# Tuning a minibinder against Thermus MutM

MutM from Thermus is a DNA repair enzyme that removes oxidized guanine bases. The site considered here spans its N-terminal strand, the neighboring hydrophobic sheet surface, and a set of surrounding loops and helix ends. All structures and binding effects described here are computed, not measured.

The target sequence: MVVHLGMTGGFRLEKTPHTRAEFLLEDGVLHFHDPRRFGRIWVVERGAYGEIPLLARLGPEPLSPEFRPEAFLLGLRRSRKPLKALLLDQTLAAGVGNIYADEALFRAGLSPFRLGREVSEEEALRLFQALREVLAEAVALGGSTLSDRTYQQPDGLPGGFQKRHAVYGRTGLPCPRCGAPIAKGVVAGRGTHYCPRCQR

The starting 74-residue minibinder: QRFRLPPDESVTFTRGRRTLTIFRPLRQRGLVILRIRFRRGRRSVEFLVLIPLLPDADRRIQDTAQTFAELFAR

Structure prediction before any mutation:
Amino acid sequence: MVVHLGMTGGFRLEKTPHTRAEFLLEDGVLHFHDPRRFGRIWVVERGAYGEIPLLARLGPEPLSPEFRPEAFLLGLRRSRKPLKALLLDQTLAAGVGNIYADEALFRAGLSPFRLGREVSEEEALRLFQALREVLAEAVALGGSTLSDRTYQQPDGLPGGFQKRHAVYGRTGLPCPRCGAPIAKGVVAGRGTHYCPRCQR
Amino acid sequence: QRFRLPPDESVTFTRGRRTLTIFRPLRQRGLVILRIRFRRGRRSVEFLVLIPLLPDADRRIQDTAQTFAELFAR
Repeated sequence: MVVHLGMTGGFRLEKTPHTRAEFLLEDGVLHFHDPRRFGRIWVVERGAYGEIPLLARLGPEPLSPEFRPEAFLLGLRRSRKPLKALLLDQTLAAGVGNIYADEALFRAGLSPFRLGREVSEEEALRLFQALREVLAEAVALGGSTLSDRTYQQPDGLPGGFQKRHAVYGRTGLPCPRCGAPIAKGVVAGRGTHYCPRCQR
Repeated sequence: QRFRLPPDESVTFTRGRRTLTIFRPLRQRGLVILRIRFRRGRRSVEFLVLIPLLPDADRRIQDTAQTFAELFAR
């Protein structure tokens, strides 16, 4: 399903005088509210997004069976980009963002500034595993919070995962592994948190 | 009941066999691209929500994410 919001389009849980379409889902009904009618709706097969080149080049999702260590290693080791930038590259691994890129690199003991082509096979496999572990933990914590219908994490992700970050948002605080102050740098225009002692 | 989508990050909510994933918002050719997936077992449906990249885009991303998460929480 492709929905262009236009200038006034949005979703509602209740019907409005400007409801232009309804989506009957297993979870309930979504109403497309669009007073000026500039929005547009298409029904397509999942992944058949034709006119959007970035979506045609999406890599595998890290928690899916399609995310293979061999392909990850190859994609990393052919690149001159820093590891942090590679983890944010949606053509290598789809759905990885700024928080979990930092957390995965810390868990793997790898500097966010190292170039992908400089990474050994062992190091790439550690990063592959760390990425999957960090994301799986985030899903488990987020799901529990939503299930309780309590949203008590106003400064971060749902659930308790925010309190378990090793490096993200912890500039100047002690590294949980070695006690050195967490540093903050910039990679590809993104604030990047790392332990300068543990991450090589 | 507030949902705050973290900036530049994907979020997955789970309730039993059902999941809702709100993928990291992407920007291309004057649009914000917000991909949202409902899943139950092997069945899934995706919404590709296209938001004009205007000054209110961040608000519309949050409003959209909140509505989908509220639906899923029911």

Each design mutates the reference, meaning the best binder so far, which is initially the starting sequence. Mutations always refer to the binder.

## Design 1: p.Glu9Phe

Binder Glu9 sits in a loop and hydrogen-bonds to the target backbone from Gly97 through Tyr100. With phenylalanine in its place, the modelled interaction gets weaker, and the mutation is dropped.

The ring rests against MutM's Ile99, Tyr100, Ala138 and Phe161, but the binder shifts and its Asp8 loses a salt bridge to target Arg190. The hydrophobic contacts probably cannot repay the lost polar network.

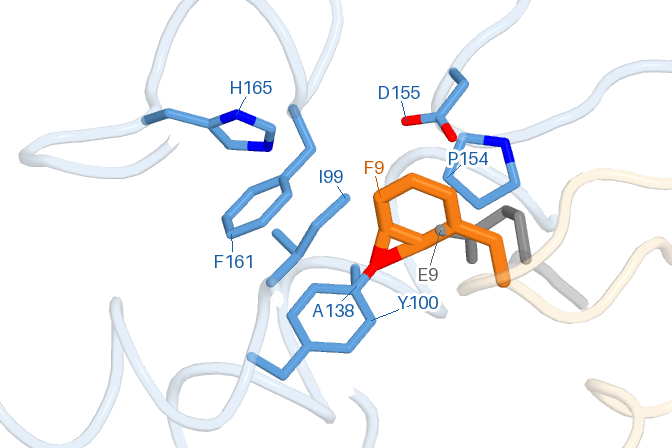
The p.Glu9Phe site near target Ile99, Tyr100 and Phe161, with the old binder overlaid on the new pose, the old side chain gray, the new one orange and target residues blue. These views use one predicted model apiece and draw its polar contacts as dashes; some don't hold up in repeat predictions, and the text doesn't count them.

## Design 2: p.Leu50Ile

Leu50, in the binder's fifth strand, pairs its backbone with target Val3 and Leu5 and touches Val2, His4 and Ile52. Swapping it for isoleucine is predicted to be neutral, so the reference stands.

Ile50 loses target Ile52 but keeps the other partners. Isoleucine suits strands, and the intact backbone pairing may explain the tolerance.

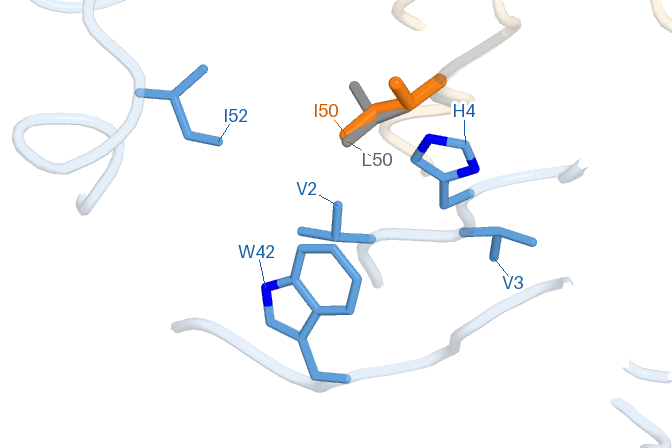
The p.Leu50Ile mutation beside target Val2, Val3, His4 and Ile52.

## Design 3: p.Phe3Leu

Phe3, in the binder's opening loop, leans on target Tyr151. Leucine leaves predicted binding about the same and is not adopted.

It reaches the same tyrosine, suggesting that this contact does not require an aromatic ring.

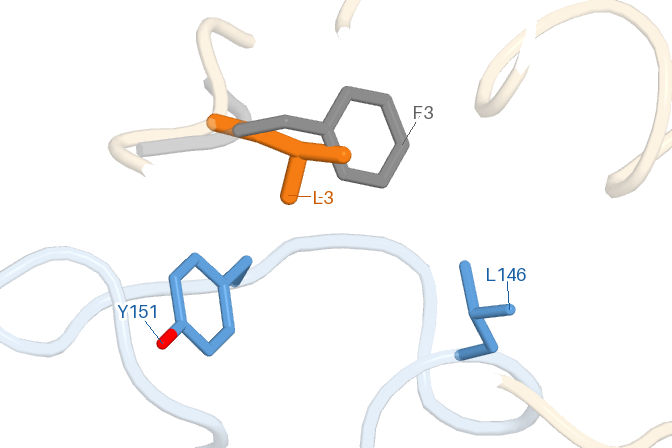
The p.Phe3Leu mutation with target Leu146 and Tyr151.

## Design 4: p.Glu70Gln

Glu70, on the binder's helix, only grazes target Leu13. Removing its charge brings no predicted gain or loss, and the reference is unchanged.

Gln70 sits more fully against that leucine, but the contact is apparently too minor to matter.

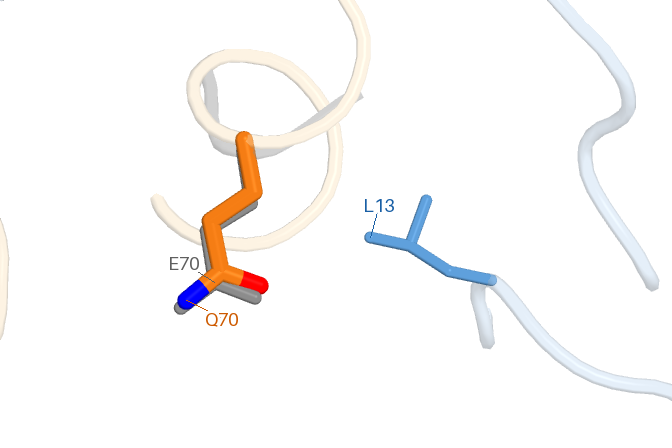
The p.Glu70Gln mutation next to target Leu13.

## Design 5: p.Arg2Gln, p.Phe38Glu and p.Phe72His

Binder loop residue Arg2 brushes target Tyr151. Phe38, in the fourth strand, covers target Leu25 and Asp27, while helical Phe72 meets target Leu146. Together, the mutations are predicted to be neutral, and none is kept.

Gln2 remains marginal, His72 has no lasting contact, and Glu38 brings a negative charge near target Asp27. A new salt bridge from binder Arg40 to that aspartate may offset the cost.

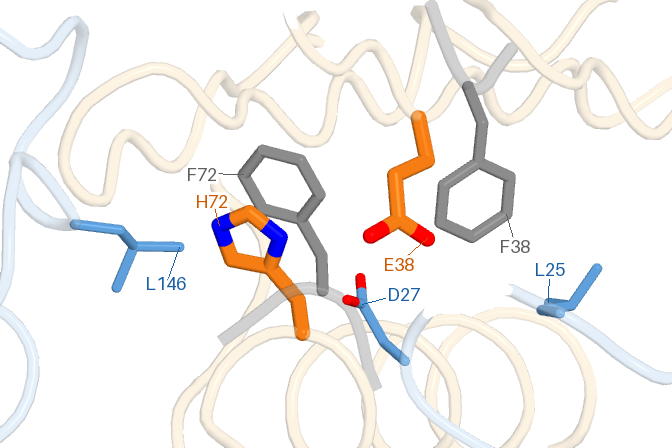
The p.Phe38Glu and p.Phe72His mutations with target Leu25, Asp27 and Leu146.

## Design 6: p.Phe23Asn, p.Glu46Met and p.Phe68Ile

In the binder, loop residue Phe23 touches target Glu61, fifth-strand Glu46 engages target Met1, Arg46 and Tyr49, and helical Phe68 lies against target Phe11 and Leu30. The modelled interaction holds steady, leaving the reference in place.

Asn23 hydrogen-bonds to target Glu61, Met46 retains only the backbone bond to target Met1, and Ile68 hardly reaches target Leu30. The new bond may compensate, though the contacts do not fully explain the tolerance.

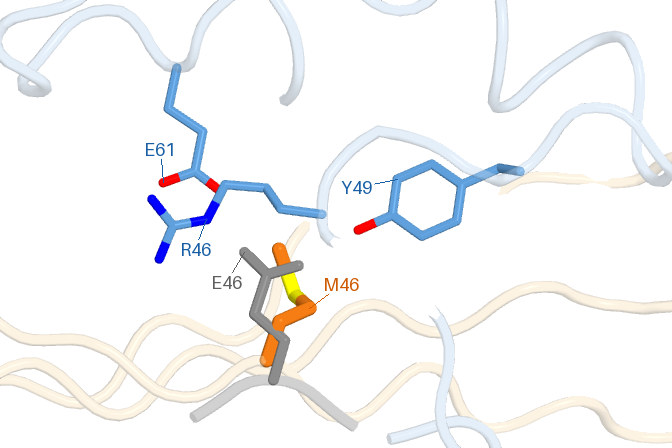
The p.Glu46Met mutation with target Arg46, Tyr49 and Glu61.

## Design 7: p.Asp8Asn, p.Ser44Asp and p.Leu48Phe

Binder loop residue Asp8 bonds to target Asn98 and Arg190. In the fifth strand, Ser44 hydrogen-bonds to target Arg46, while Leu48 pairs with target Met1 and Val3 and nestles among Val2, Tyr49 and Leu55. Computed binding is essentially unchanged, so this set is left behind.

Asn8 gives up the salt bridge to target Arg190, Asp44 makes one with target Arg46, and Phe48 preserves the leucine's contacts. One ion pair plausibly replaces another.

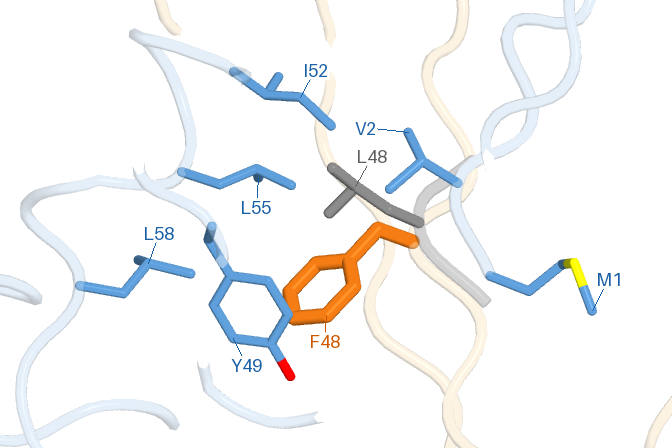
The p.Leu48Phe mutation among target Met1, Val2, Tyr49 and Leu55.

## Design 8: p.Asp8Gly, p.Arg24Leu and p.Ala73Arg

Binder Asp8 again starts out bonded to target Asn98 and Arg190. Loop residue Arg24 hydrogen-bonds to the target backbone at Leu88 and Val96, close to the similarly charged Arg190. Helical Ala73 skims target Leu146, Arg149 and Tyr151. The combination is predicted to be neutral and is not retained.

The binder shifts, with Gly8 grazing target Ile99, Leu24 resting on target Gly97 and Arg73 finding no stable partner. Relief of charge repulsion may balance the lost bonds.

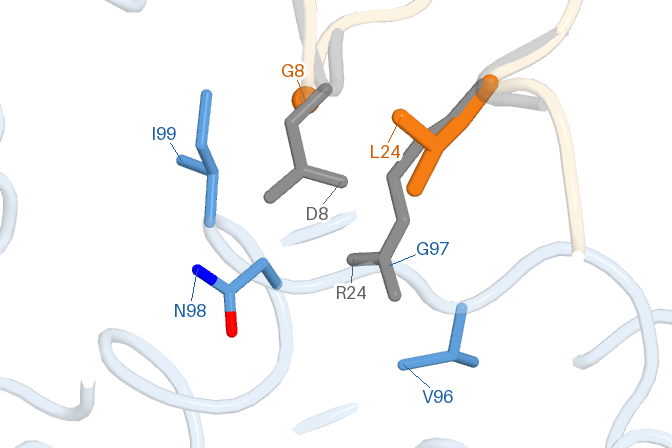
The p.Arg24Leu and p.Asp8Gly mutations near target Val96 through Ile99, with the old binder overlaid on the new pose.

## Design 9: p.Thr14Val, p.Phe23Gly and p.Arg24Tyr

Thr14, in the binder's first strand, lightly contacts target Val139 and Gly143. Binder Phe23 meets target Glu61, and Arg24 bonds to target Leu88 and Val96. The modelled interaction gets stronger, and this design becomes the reference.

In a shifted pose, Val14 pairs its backbone with target Tyr151 and touches Gln152. Tyr24 hydrogen-bonds to the backbone of target Gly95 and lies against Gly97, Tyr100 and Leu146. Gly23 has no lasting contact, but its flexibility may help the loop settle. New strand pairing and aromatic packing are plausible causes, although no single mutation can be credited.

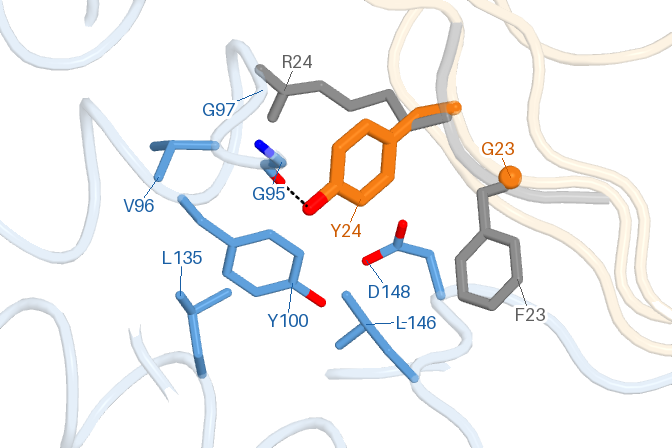
The p.Arg24Tyr and p.Phe23Gly mutations near target Gly95, Gly97, Tyr100 and Leu146, with the old binder overlaid on the new pose.

## Design 10: p.Gln28His

Gln28, in the binder's third strand, hydrogen-bonds to target Asp89 and the backbone of Gln90. Histidine brings a predicted gain and joins the previous three mutations in the reference.

His28 bonds instead to the backbone of target Ala56 and fits against Leu58 and Gln90. Its ring offers both a hydrogen-bonding group and a flat face, which probably suits this partly polar, partly hydrophobic patch.

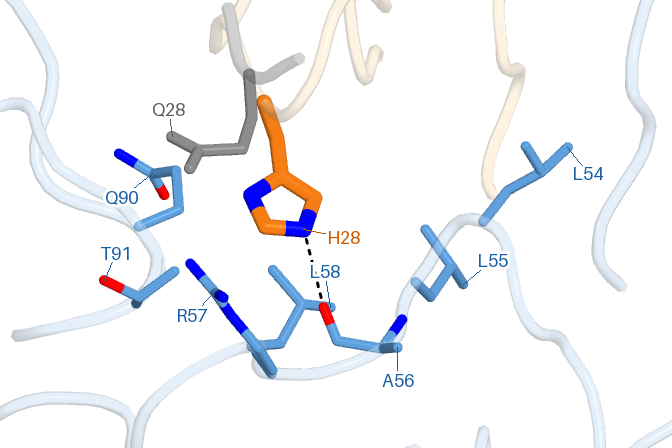
The p.Gln28His mutation among target Ala56, Leu58 and Gln90.

## Design 11: p.Phe38Leu

Binder Phe38 still covers target Leu25 and Asp27. Shrinking it to leucine is predicted to be neutral, so phenylalanine stays.

Leu38 makes only glancing contact with both residues, suggesting that close packing here contributes little.

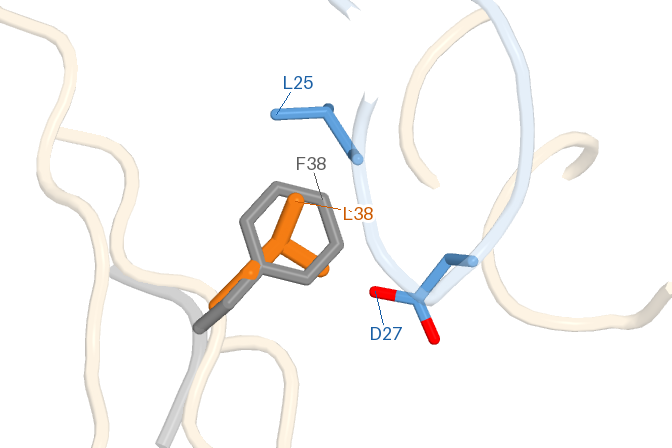
The p.Phe38Leu mutation beside target Leu25 and Asp27.

## Design 12: p.Phe38Leu, p.Asp63Glu and p.Ala73Glu

The same replacement of Phe38 now accompanies two changes in the binder's helix, where Asp63 has no regular partner and Ala73 touches target Pro154. The modelled interaction is about as strong as before, and the reference holds.

Leu38 again skims target Leu25 and Asp27, Glu63 stays free, and Glu73 hydrogen-bonds to target Gln153. That bond may make up for the lost proline contact.

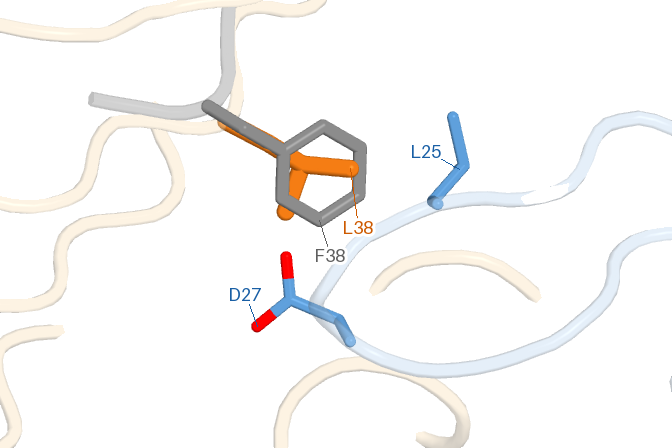
The p.Phe38Leu site in this combination, with target Leu25 and Asp27.

## Design 13: p.Tyr24Gln, p.His28Asn and p.Leu50Ile

Binder Tyr24 and His28 each combine ring packing with a hydrogen bond, to target Gly95 and Ala56 respectively. Binder Leu50 pairs with MutM's first strand and touches its Val2, His4 and Leu55. The result is a large predicted loss, and the set is discarded.

Gln24 only brushes target Gly95, Gly97 and Asn98, Asn28 keeps just target Gln90, and Ile50 preserves the leucine's contacts. Since p.Leu50Ile alone appears neutral in the starting binder, losing the two rings and their bonds is the likelier cause, though their shares cannot be separated.

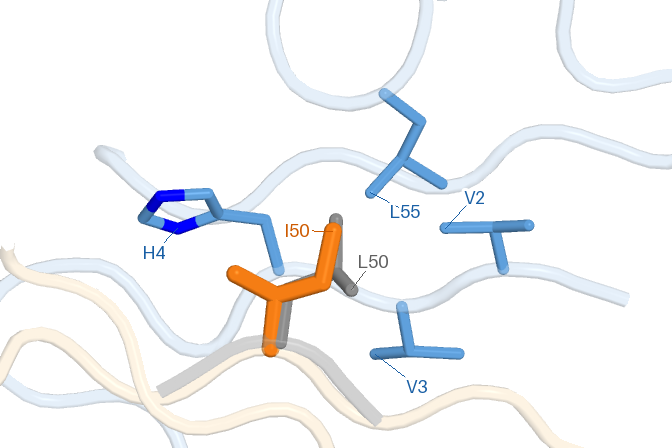
The p.Leu50Ile mutation with target Val2, Val3, His4 and Leu55.

## Design 14: p.Asp63Glu

Asp63, on the binder's helix, makes no consistent contact with MutM. Lengthening it has no appreciable effect on predicted binding, and the change is not kept.

Glu63 also stays clear of the target, which probably explains the indifference.

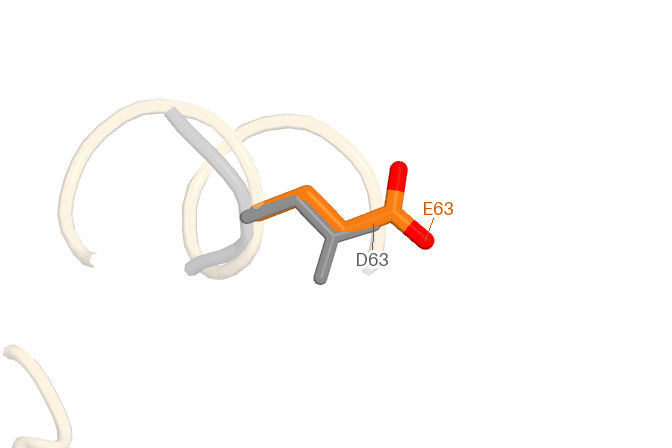
The p.Asp63Glu mutation, with no target residue close enough to draw.

## Design 15: p.Asp8Asn, p.Phe38Glu and p.Leu50Phe

Binder Asp8 now hydrogen-bonds to target Asn98 and Tyr168 and forms a salt bridge with Arg190. Phe38 rests on target Leu25 and Asp27, and Leu50 on target Val2, His4 and Leu55. With all three mutated, the modelled interaction gets much weaker, so the reference stands.

Asn8 trades the salt bridge for a hydrogen bond, and Glu38 approaches the like charge of target Asp27. Phe50 adds contact with target Leu54, while binder His28 moves its bond from target Ala56 to Leu54. Poorer electrostatics and extra bulk may both contribute. The first two mutations appear in neutral combinations on the starting binder, so any cost from them may depend on context.

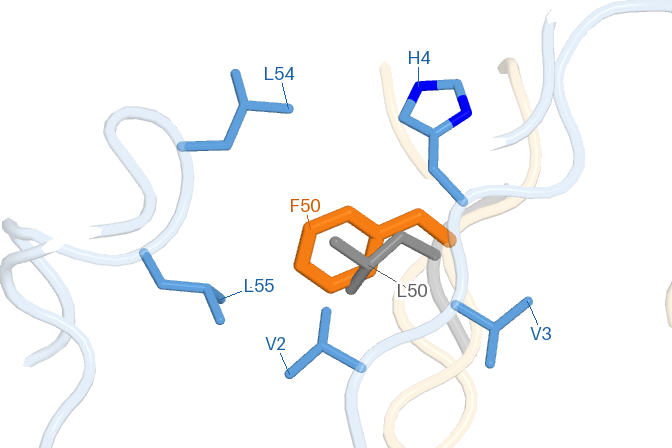
The p.Leu50Phe mutation among target Val2, His4, Leu54 and Leu55.

## Design 16: p.Arg29Lys, p.Leu50Phe and p.Leu54Lys

In the binder's loops, Arg29 sits near the positive charge of target Arg57, and Leu54 touches target Met7. Binder Leu50 lies against target Val2, His4 and Leu55. This trio is predicted to be deleterious and is dropped.

Lys29 grazes target Thr91, and Lys54 loses the methionine contact. Phe50 again reaches MutM's own Leu54, with the same switch in binder His28's hydrogen bond. The repetition suggests that the larger ring disturbs its surroundings, but p.Leu50Phe is not tested alone.

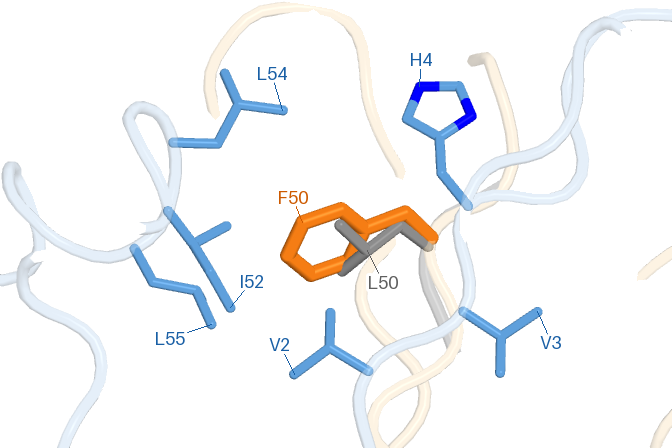
The p.Leu50Phe mutation with target Val2, His4, Ile52, Leu54 and Leu55.

## Design 17: p.Ala73Glu

Ala73, at the end of the binder's helix, sits against target Pro154. Glutamate produces a predicted loss, so alanine remains.

Glu73 finds no stable partner, and binder Glu9 and Ser10 lose contacts with the target loop containing Leu146, Asp148 and Arg149. In design 12, the same glutamate bonds to target Gln153 within a neutral combination. It may therefore be costly when unpaired, though the contacts do not reveal why the two designs differ.

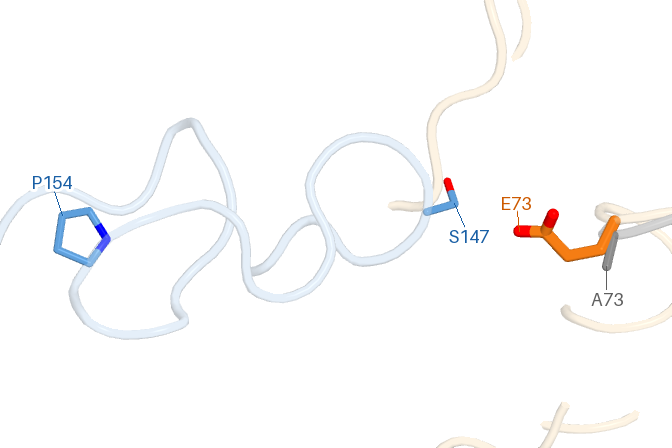
The p.Ala73Glu mutation near target Ser147 and Pro154.

## The final design

Design 10 is the best overall, carrying p.Thr14Val, p.Phe23Gly, p.Arg24Tyr and p.Gln28His. It shows a large predicted gain over the start, and its interface is modelled with confidence.

Its sequence: QRFRLPPDESVTFVRGRRTLTIGYPLRHRGLVILRIRFRRGRRSVEFLVLIPLLPDADRRIQDTAQTFAELFAR

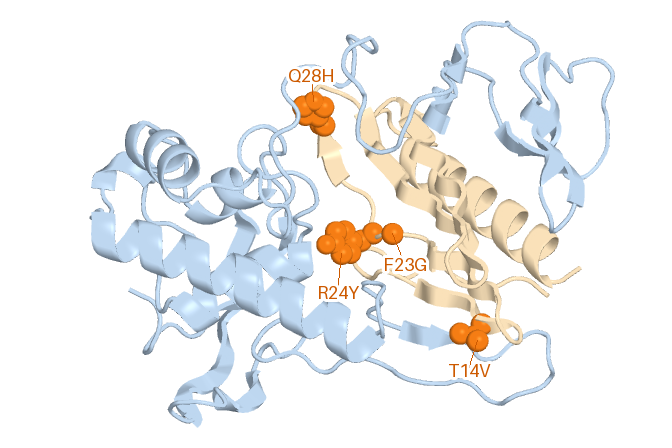
The final complex, with MutM pale blue, the binder pale orange and side chains that differ from the start as orange spheres.

## What MutM wants from a binder

The predictions favor backbone pairing in two places: binder positions 46, 48 and 50 with target Met1, Val3 and Leu5, and positions 10, 12 and 14 with target Asp148, Arg149 and Tyr151. Hydrophobic side chains support the first pairing, with binder Phe47, Val49, Phe68 and Leu71 covering the surface around target Phe11, Leu25 and Leu30. In the starting pose, position 48 accepts leucine or phenylalanine, and position 50 leucine or isoleucine.

The models also favor rings that both pack and hydrogen-bond to the target backbone. Histidine at binder position 28 has the clearest support, while tyrosine at 24 is favored together with valine at 14 and glycine at 23. Acidic residues at 8 and 9 complement target Arg190 and Arg149, and a small alanine suits 73. Conservative changes at binder positions 3, 38, 63 and 70 make little predicted difference.

The predictions argue against phenylalanine at binder position 9, an unpaired glutamate at 73, and replacing both rings at 24 and 28 with amides. More tentatively, they disfavor a bulky aromatic at 50.